The target is a DUF6415 family natural product biosynthesis protein from Streptomyces.

Target sequence: MDDESGESALPVDLVTIARTVERVLGRGPGLPERSWVDATTRQLQGQLSLLLLEDLGDTDSAPVRELHRTAYRLLDRHGRPDAGTPPSHAYAYLRRLATVTRAVAALYASGSQ

Starting antibody Fv, numbered sequentially along each chain: VH: QVQLQESGPGLVKPSETLSLTCTVSGFSISRGDWHWVRQAPGKGLEWLGVINRVGYTNYNTPFTSRLTISVDTSKNQFSLKLSSVTAADTAVYYCARFSARNSAHWGQGTLVTVSS VL: EIVLTQSPDFQSVTPKEKVTITCRASQSVFNLLHWYQQKPDQSPKLLIKHASTLQSGIPSRFSGSGSGTDFTLTINSLEAEDAATYYCQQFQTYPYTFGQGTKLEIK

Every complex described here is a computed model, and every binding outcome is a prediction, with nothing measured.

The first design combined VH F98Y with VL L32R, and predicted affinity was higher. In CDR-H3, Y98 only grazed target L53, as the phenylalanine had. In CDR-L1, L32 had rested against target G46 and L50, whereas the arginine brushed those two and Q47. These light contacts did not explain the gain, and neither swap could be credited alone. The double mutant became the incumbent.

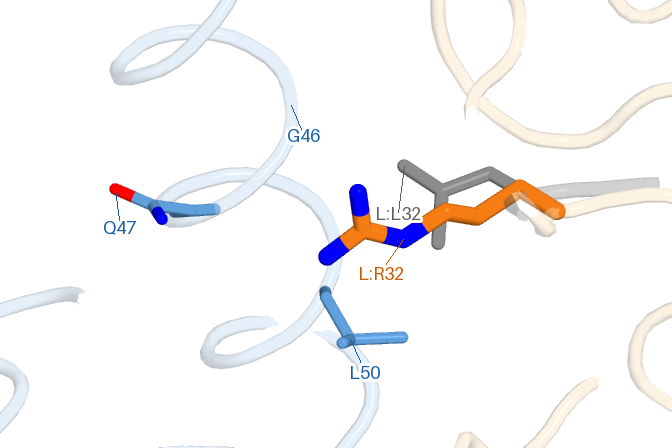
VL L32R, with the old side chain in gray, the new one in orange, and target G46, Q47 and L50 in blue. In every panel, a dashed line is a polar contact in that particular model; the text goes by what most predictions agree on, which may be fewer bonds.

VH R53K, in CDR-H2, made predicted binding stronger. The lysine kept the arginine's hydrogen bonds to the target backbone at L52 and E54, still lay against T59 and H68, and added a hydrogen bond to H68. Nearby, VH F27 met target D55 and VH R97 bonded to the backbone of target L53, though a few other contacts were lost. The smaller cationic tip may have fitted better among the backbone carbonyls at this helix end. K53 was carried forward.

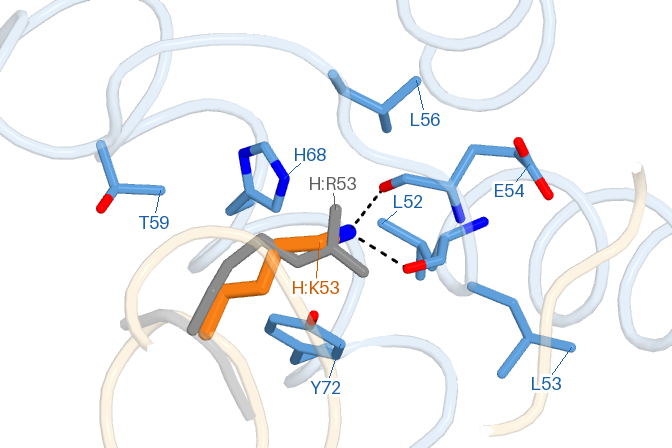
VH R53K with target L52, E54, T59 and H68.

With VH R101I, in CDR-H3, predicted affinity was about the same. Isoleucine still touched target E54 but gave up the salt bridge and backbone hydrogen bond to it, along with contact with L10. That salt bridge apparently contributed little, as is common when water competes for the charges. The incumbent stayed.

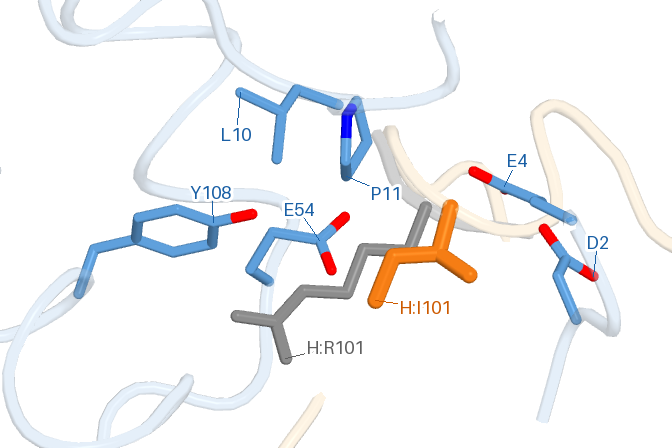
VH R101I with target L10, P11 and E54.

The CDR-H1 swap VH R31S was predicted to be severely damaging. Arginine had stretched along target D55, G57 and D58 and formed a salt bridge with D55, which serine hardly reached. The bond from VH R97 to target L53 also disappeared. This acidic loop seemed to need a long, positively charged partner.

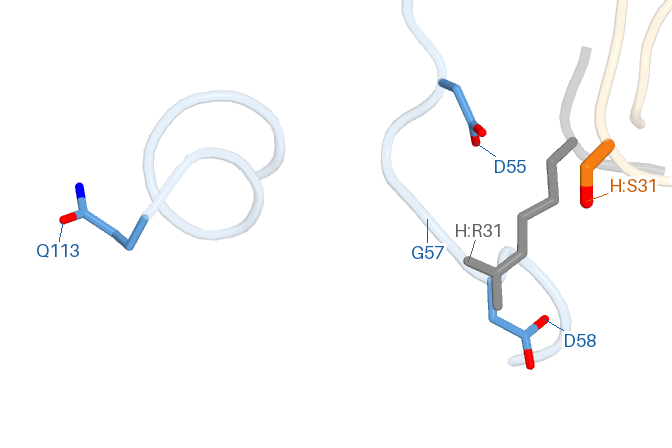
VH R31S with target D55, G57 and D58.

Predicted binding was much weaker for VH D33M. Aspartate had hydrogen-bonded to target Y72, while methionine made nonpolar contact with L52, L53 and Y72. Meanwhile VH K53 lost its bond to the target L52 backbone. The extra hydrophobic contact probably could not pay for the disrupted polar network.

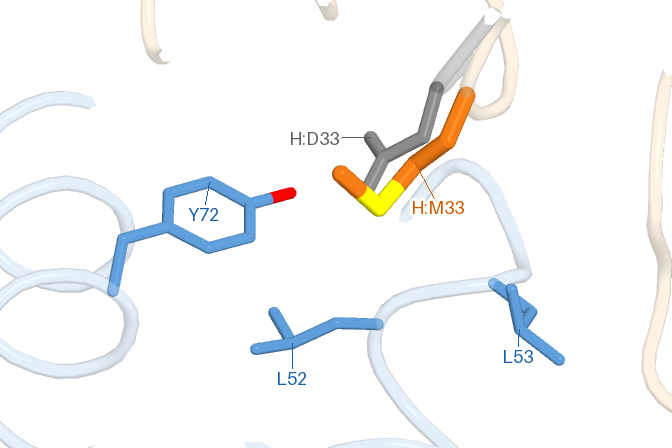
VH D33M with target L52, L53 and Y72.

VH R101V was predicted to be tolerated, without gain, and was not kept. Valine preserved the backbone hydrogen bond to target E54 and leaned on P11 in place of L10. Again, removing the salt bridge had no evident cost.

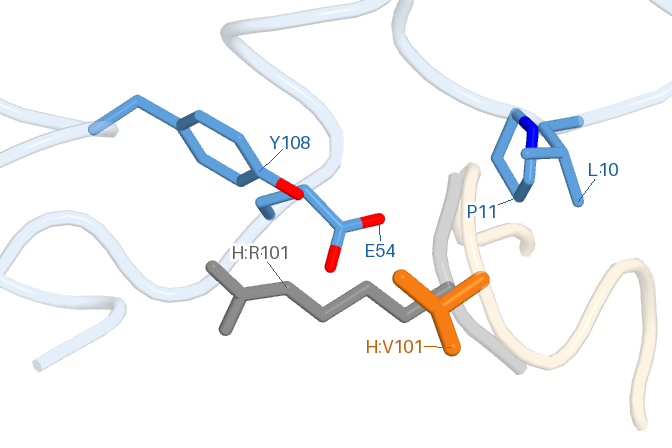
VH R101V with target L10, P11 and E54.

For VL R32F, predicted affinity was lower. The incumbent's arginine sat against target Q47, and phenylalanine touched both Q47 and G46, so lost contact was not the explanation. A flexible, polar side chain may simply have suited the surface around that glutamine better than a rigid ring.

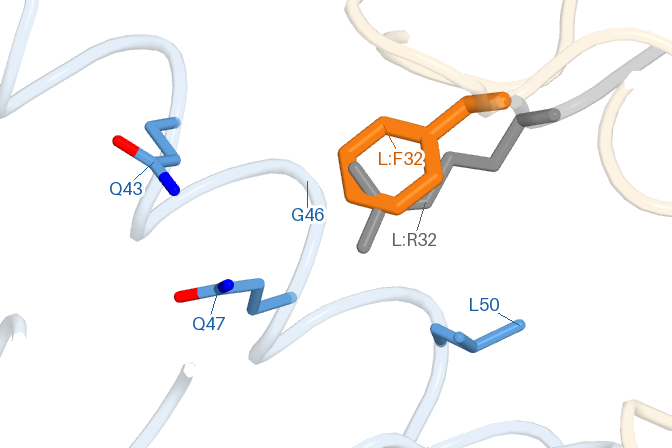
VL R32F with target Q43, G46, Q47 and L50.

VH S30T left predicted binding essentially unchanged. The serine's backbone had hydrogen-bonded to target T59, whereas threonine only skimmed that residue. The bond looked dispensable, and the incumbent retained S30.

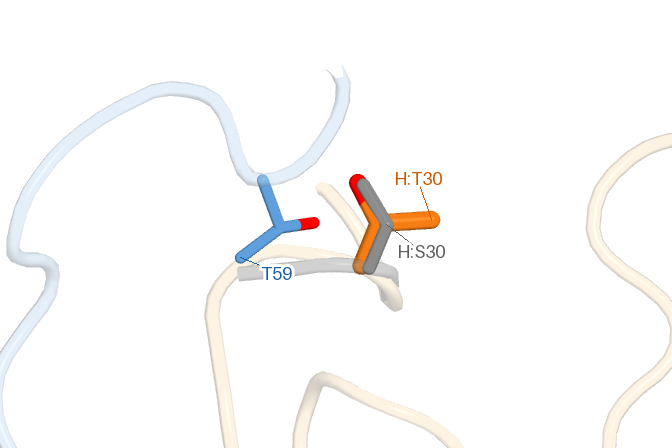
VH S30T with target T59.

The design carrying VH R101S was level with the incumbent in predicted affinity and did not replace it. Serine hydrogen-bonded to target E54 through both backbone and side chain, and touched P11. Even a small neutral residue could apparently stand in for this arginine.

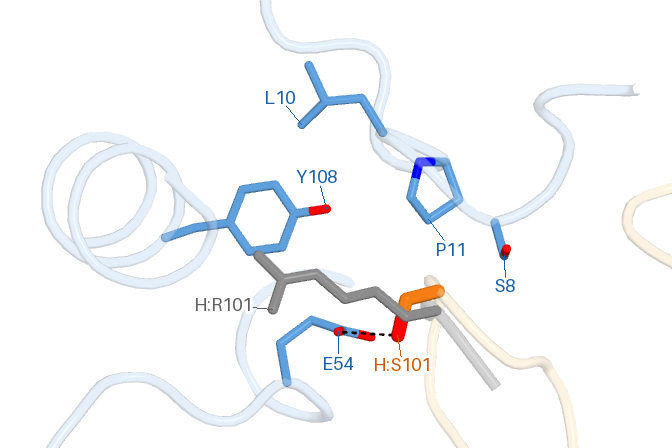
VH R101S with target L10, P11 and E54.

VH S99K, also in CDR-H3, gave far lower predicted affinity. Serine had been in glancing contact with target L53 and E54, while lysine formed a salt bridge with D2 near the target's N-terminus. VH R97 lost its bond to the target L53 backbone, and VH R31 lost contact with target D58. The long side chain likely unsettled its neighbors, and an ion pair with a presumably mobile tail was poor compensation.

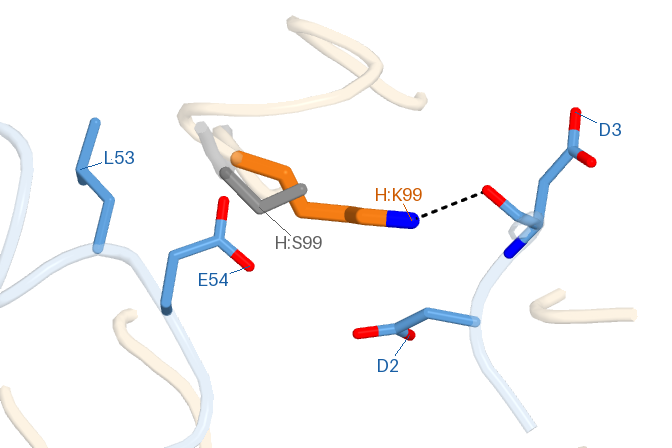
VH S99K with target D2, L53 and E54.

With VH R31N, predicted binding was far weaker. Asparagine settled against target L56 and made a backbone-to-backbone hydrogen bond there, but the D55 salt bridge and the contacts with G57 and D58 were gone. Together with the serine result, this suggested that a neutral polar group could not replace arginine's charge and reach.

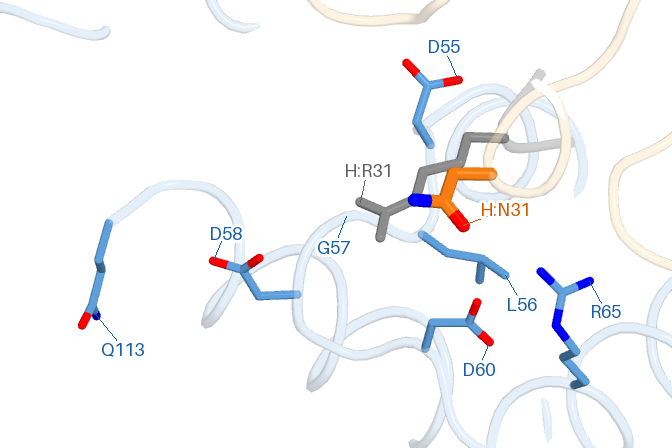
VH R31N with target D55, L56, G57 and D58.

VH K53P was predicted to be highly damaging. Of the lysine's contacts, only the one with target T59 survived, and the hydrogen bonds to L52, E54 and H68 all vanished. Proline has no donor to offer those groups, and its ring may also have constrained CDR-H2.

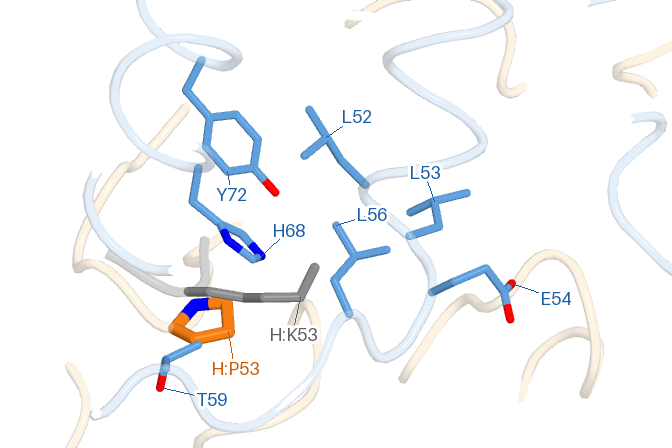
VH K53P with target L52, E54, T59 and H68.

Predicted affinity hardly moved with VH S30H, so the incumbent stood. Like threonine, histidine lost the backbone hydrogen bond to target T59 and stayed at the edge of contact. This position seemed to have room for quite different side chains without rewarding them.

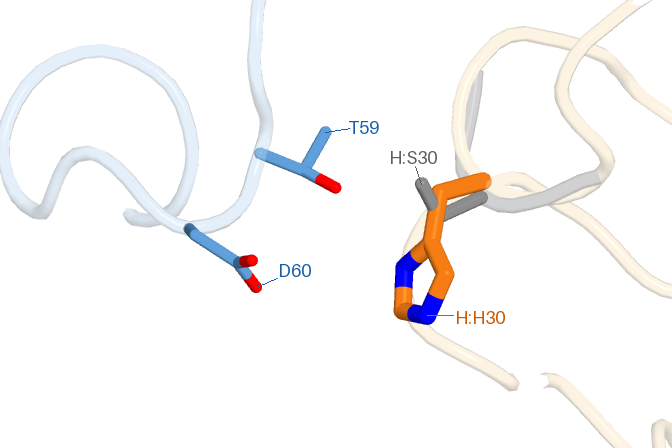
VH S30H with target T59 and D60.

The double swap VH Y56R/R101V was predicted to be tolerated but no better, and was set aside. In CDR-H2, Y56 had lain across target R69, Y72 and R73 and hydrogen-bonded to R73. Arginine found no lasting contact on that positively charged stretch, while VH V101 kept its backbone bond to target E54. Since R101V alone had been neutral, the tyrosine probably mattered less than its contacts implied.

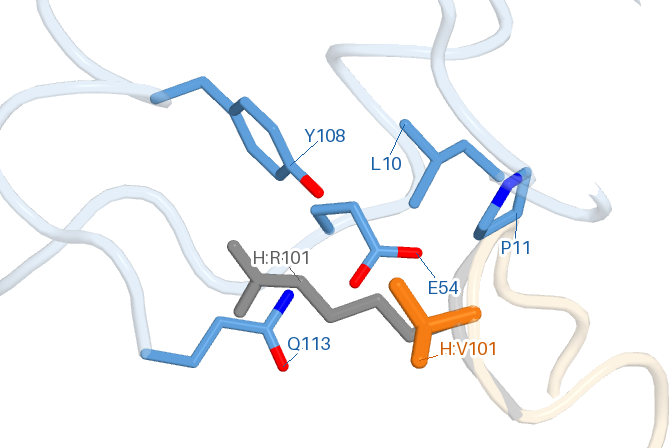
VH R101V, from the double swap, with target L10, P11 and E54.

VH K53G sharply lowered predicted affinity. Glycine made only faint contact with target L56 and T59, and the lysine's hydrogen bonds were lost. Flexible glycine and rigid proline thus fared alike, pointing to the missing side chain as the likely common cause.

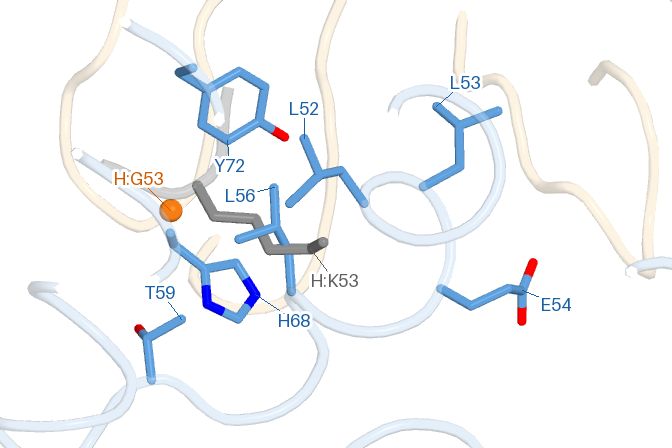
VH K53G with target L52, E54, L56, T59 and H68.

In CDR-L3, VL T93I was predicted to be advantageous. Threonine had scarcely reached target R80, whereas isoleucine nestled against both Q45 and R80. Those polar residues have methylene stems, which plausibly gave the larger hydrophobic side chain a surface to cover. I93 joined the incumbent.

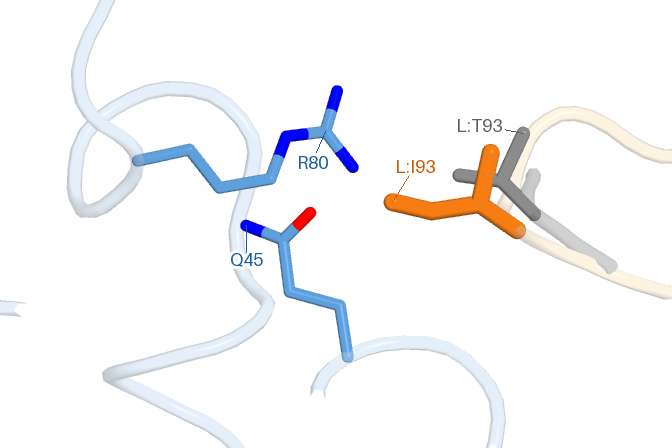
VL T93I with target Q45 and R80.

The reversion VH Y98F made no appreciable difference to predicted binding, and Y98 stayed. Tyrosine had sat against target L53, and phenylalanine touched it more lightly. The hydroxyl therefore seemed unimportant, which pointed to VL L32R as the likelier source of the first design's gain, although the background had changed since then.

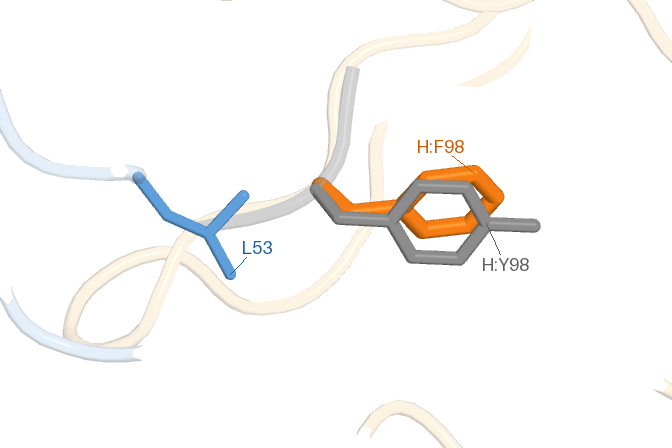
VH Y98F with target L53.

The best design overall carried VH R53K/F98Y and VL L32R/T93I. Its predicted binding was far stronger than that of the starting Fv, and its interface was modeled with confidence.

Final sequence: VH: QVQLQESGPGLVKPSETLSLTCTVSGFSISRGDWHWVRQAPGKGLEWLGVINKVGYTNYNTPFTSRLTISVDTSKNQFSLKLSSVTAADTAVYYCARYSARNSAHWGQGTLVTVSS VL: EIVLTQSPDFQSVTPKEKVTITCRASQSVFNRLHWYQQKPDQSPKLLIKHASTLQSGIPSRFSGSGSGTDFTLTINSLEAEDAATYYCQQFQIYPYTFGQGTKLEIK

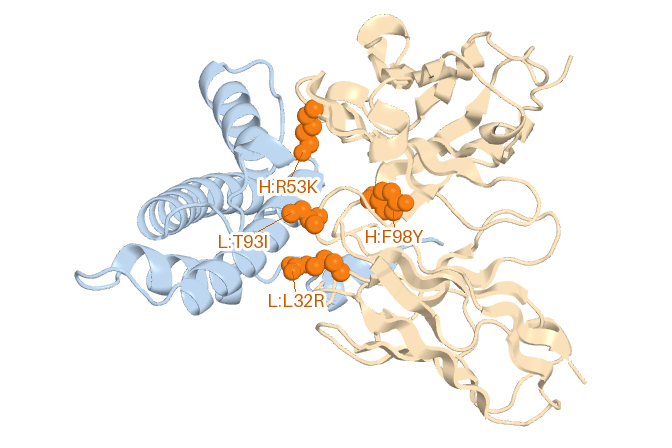
The final complex, with the target in pale blue, the binder in pale orange and the side chains changed from the start as orange spheres.

The predictions favored a binder anchored on target L52 through D58, where a helix runs into an acidic loop. That called for arginine at VH 31 to pair with target D55, and a long hydrogen-bond donor at VH 53, lysine in preference to arginine, for the backbone of target L52 and E54. Around those anchors, they favored aspartate at VH 33 facing target Y72, a small serine at VH 99, isoleucine at VL 93 against target Q45 and R80, and arginine over phenylalanine at VL 32. VH 30, 56, 98 and 101 accepted the alternatives tried.

The swaps to avoid, by these predictions, were short neutral residues at VH 31 or 53, methionine at VH 33 and lysine at VH 99. Several of them made new contacts, but none made up for the polar interactions lost along the target's helix end and loop.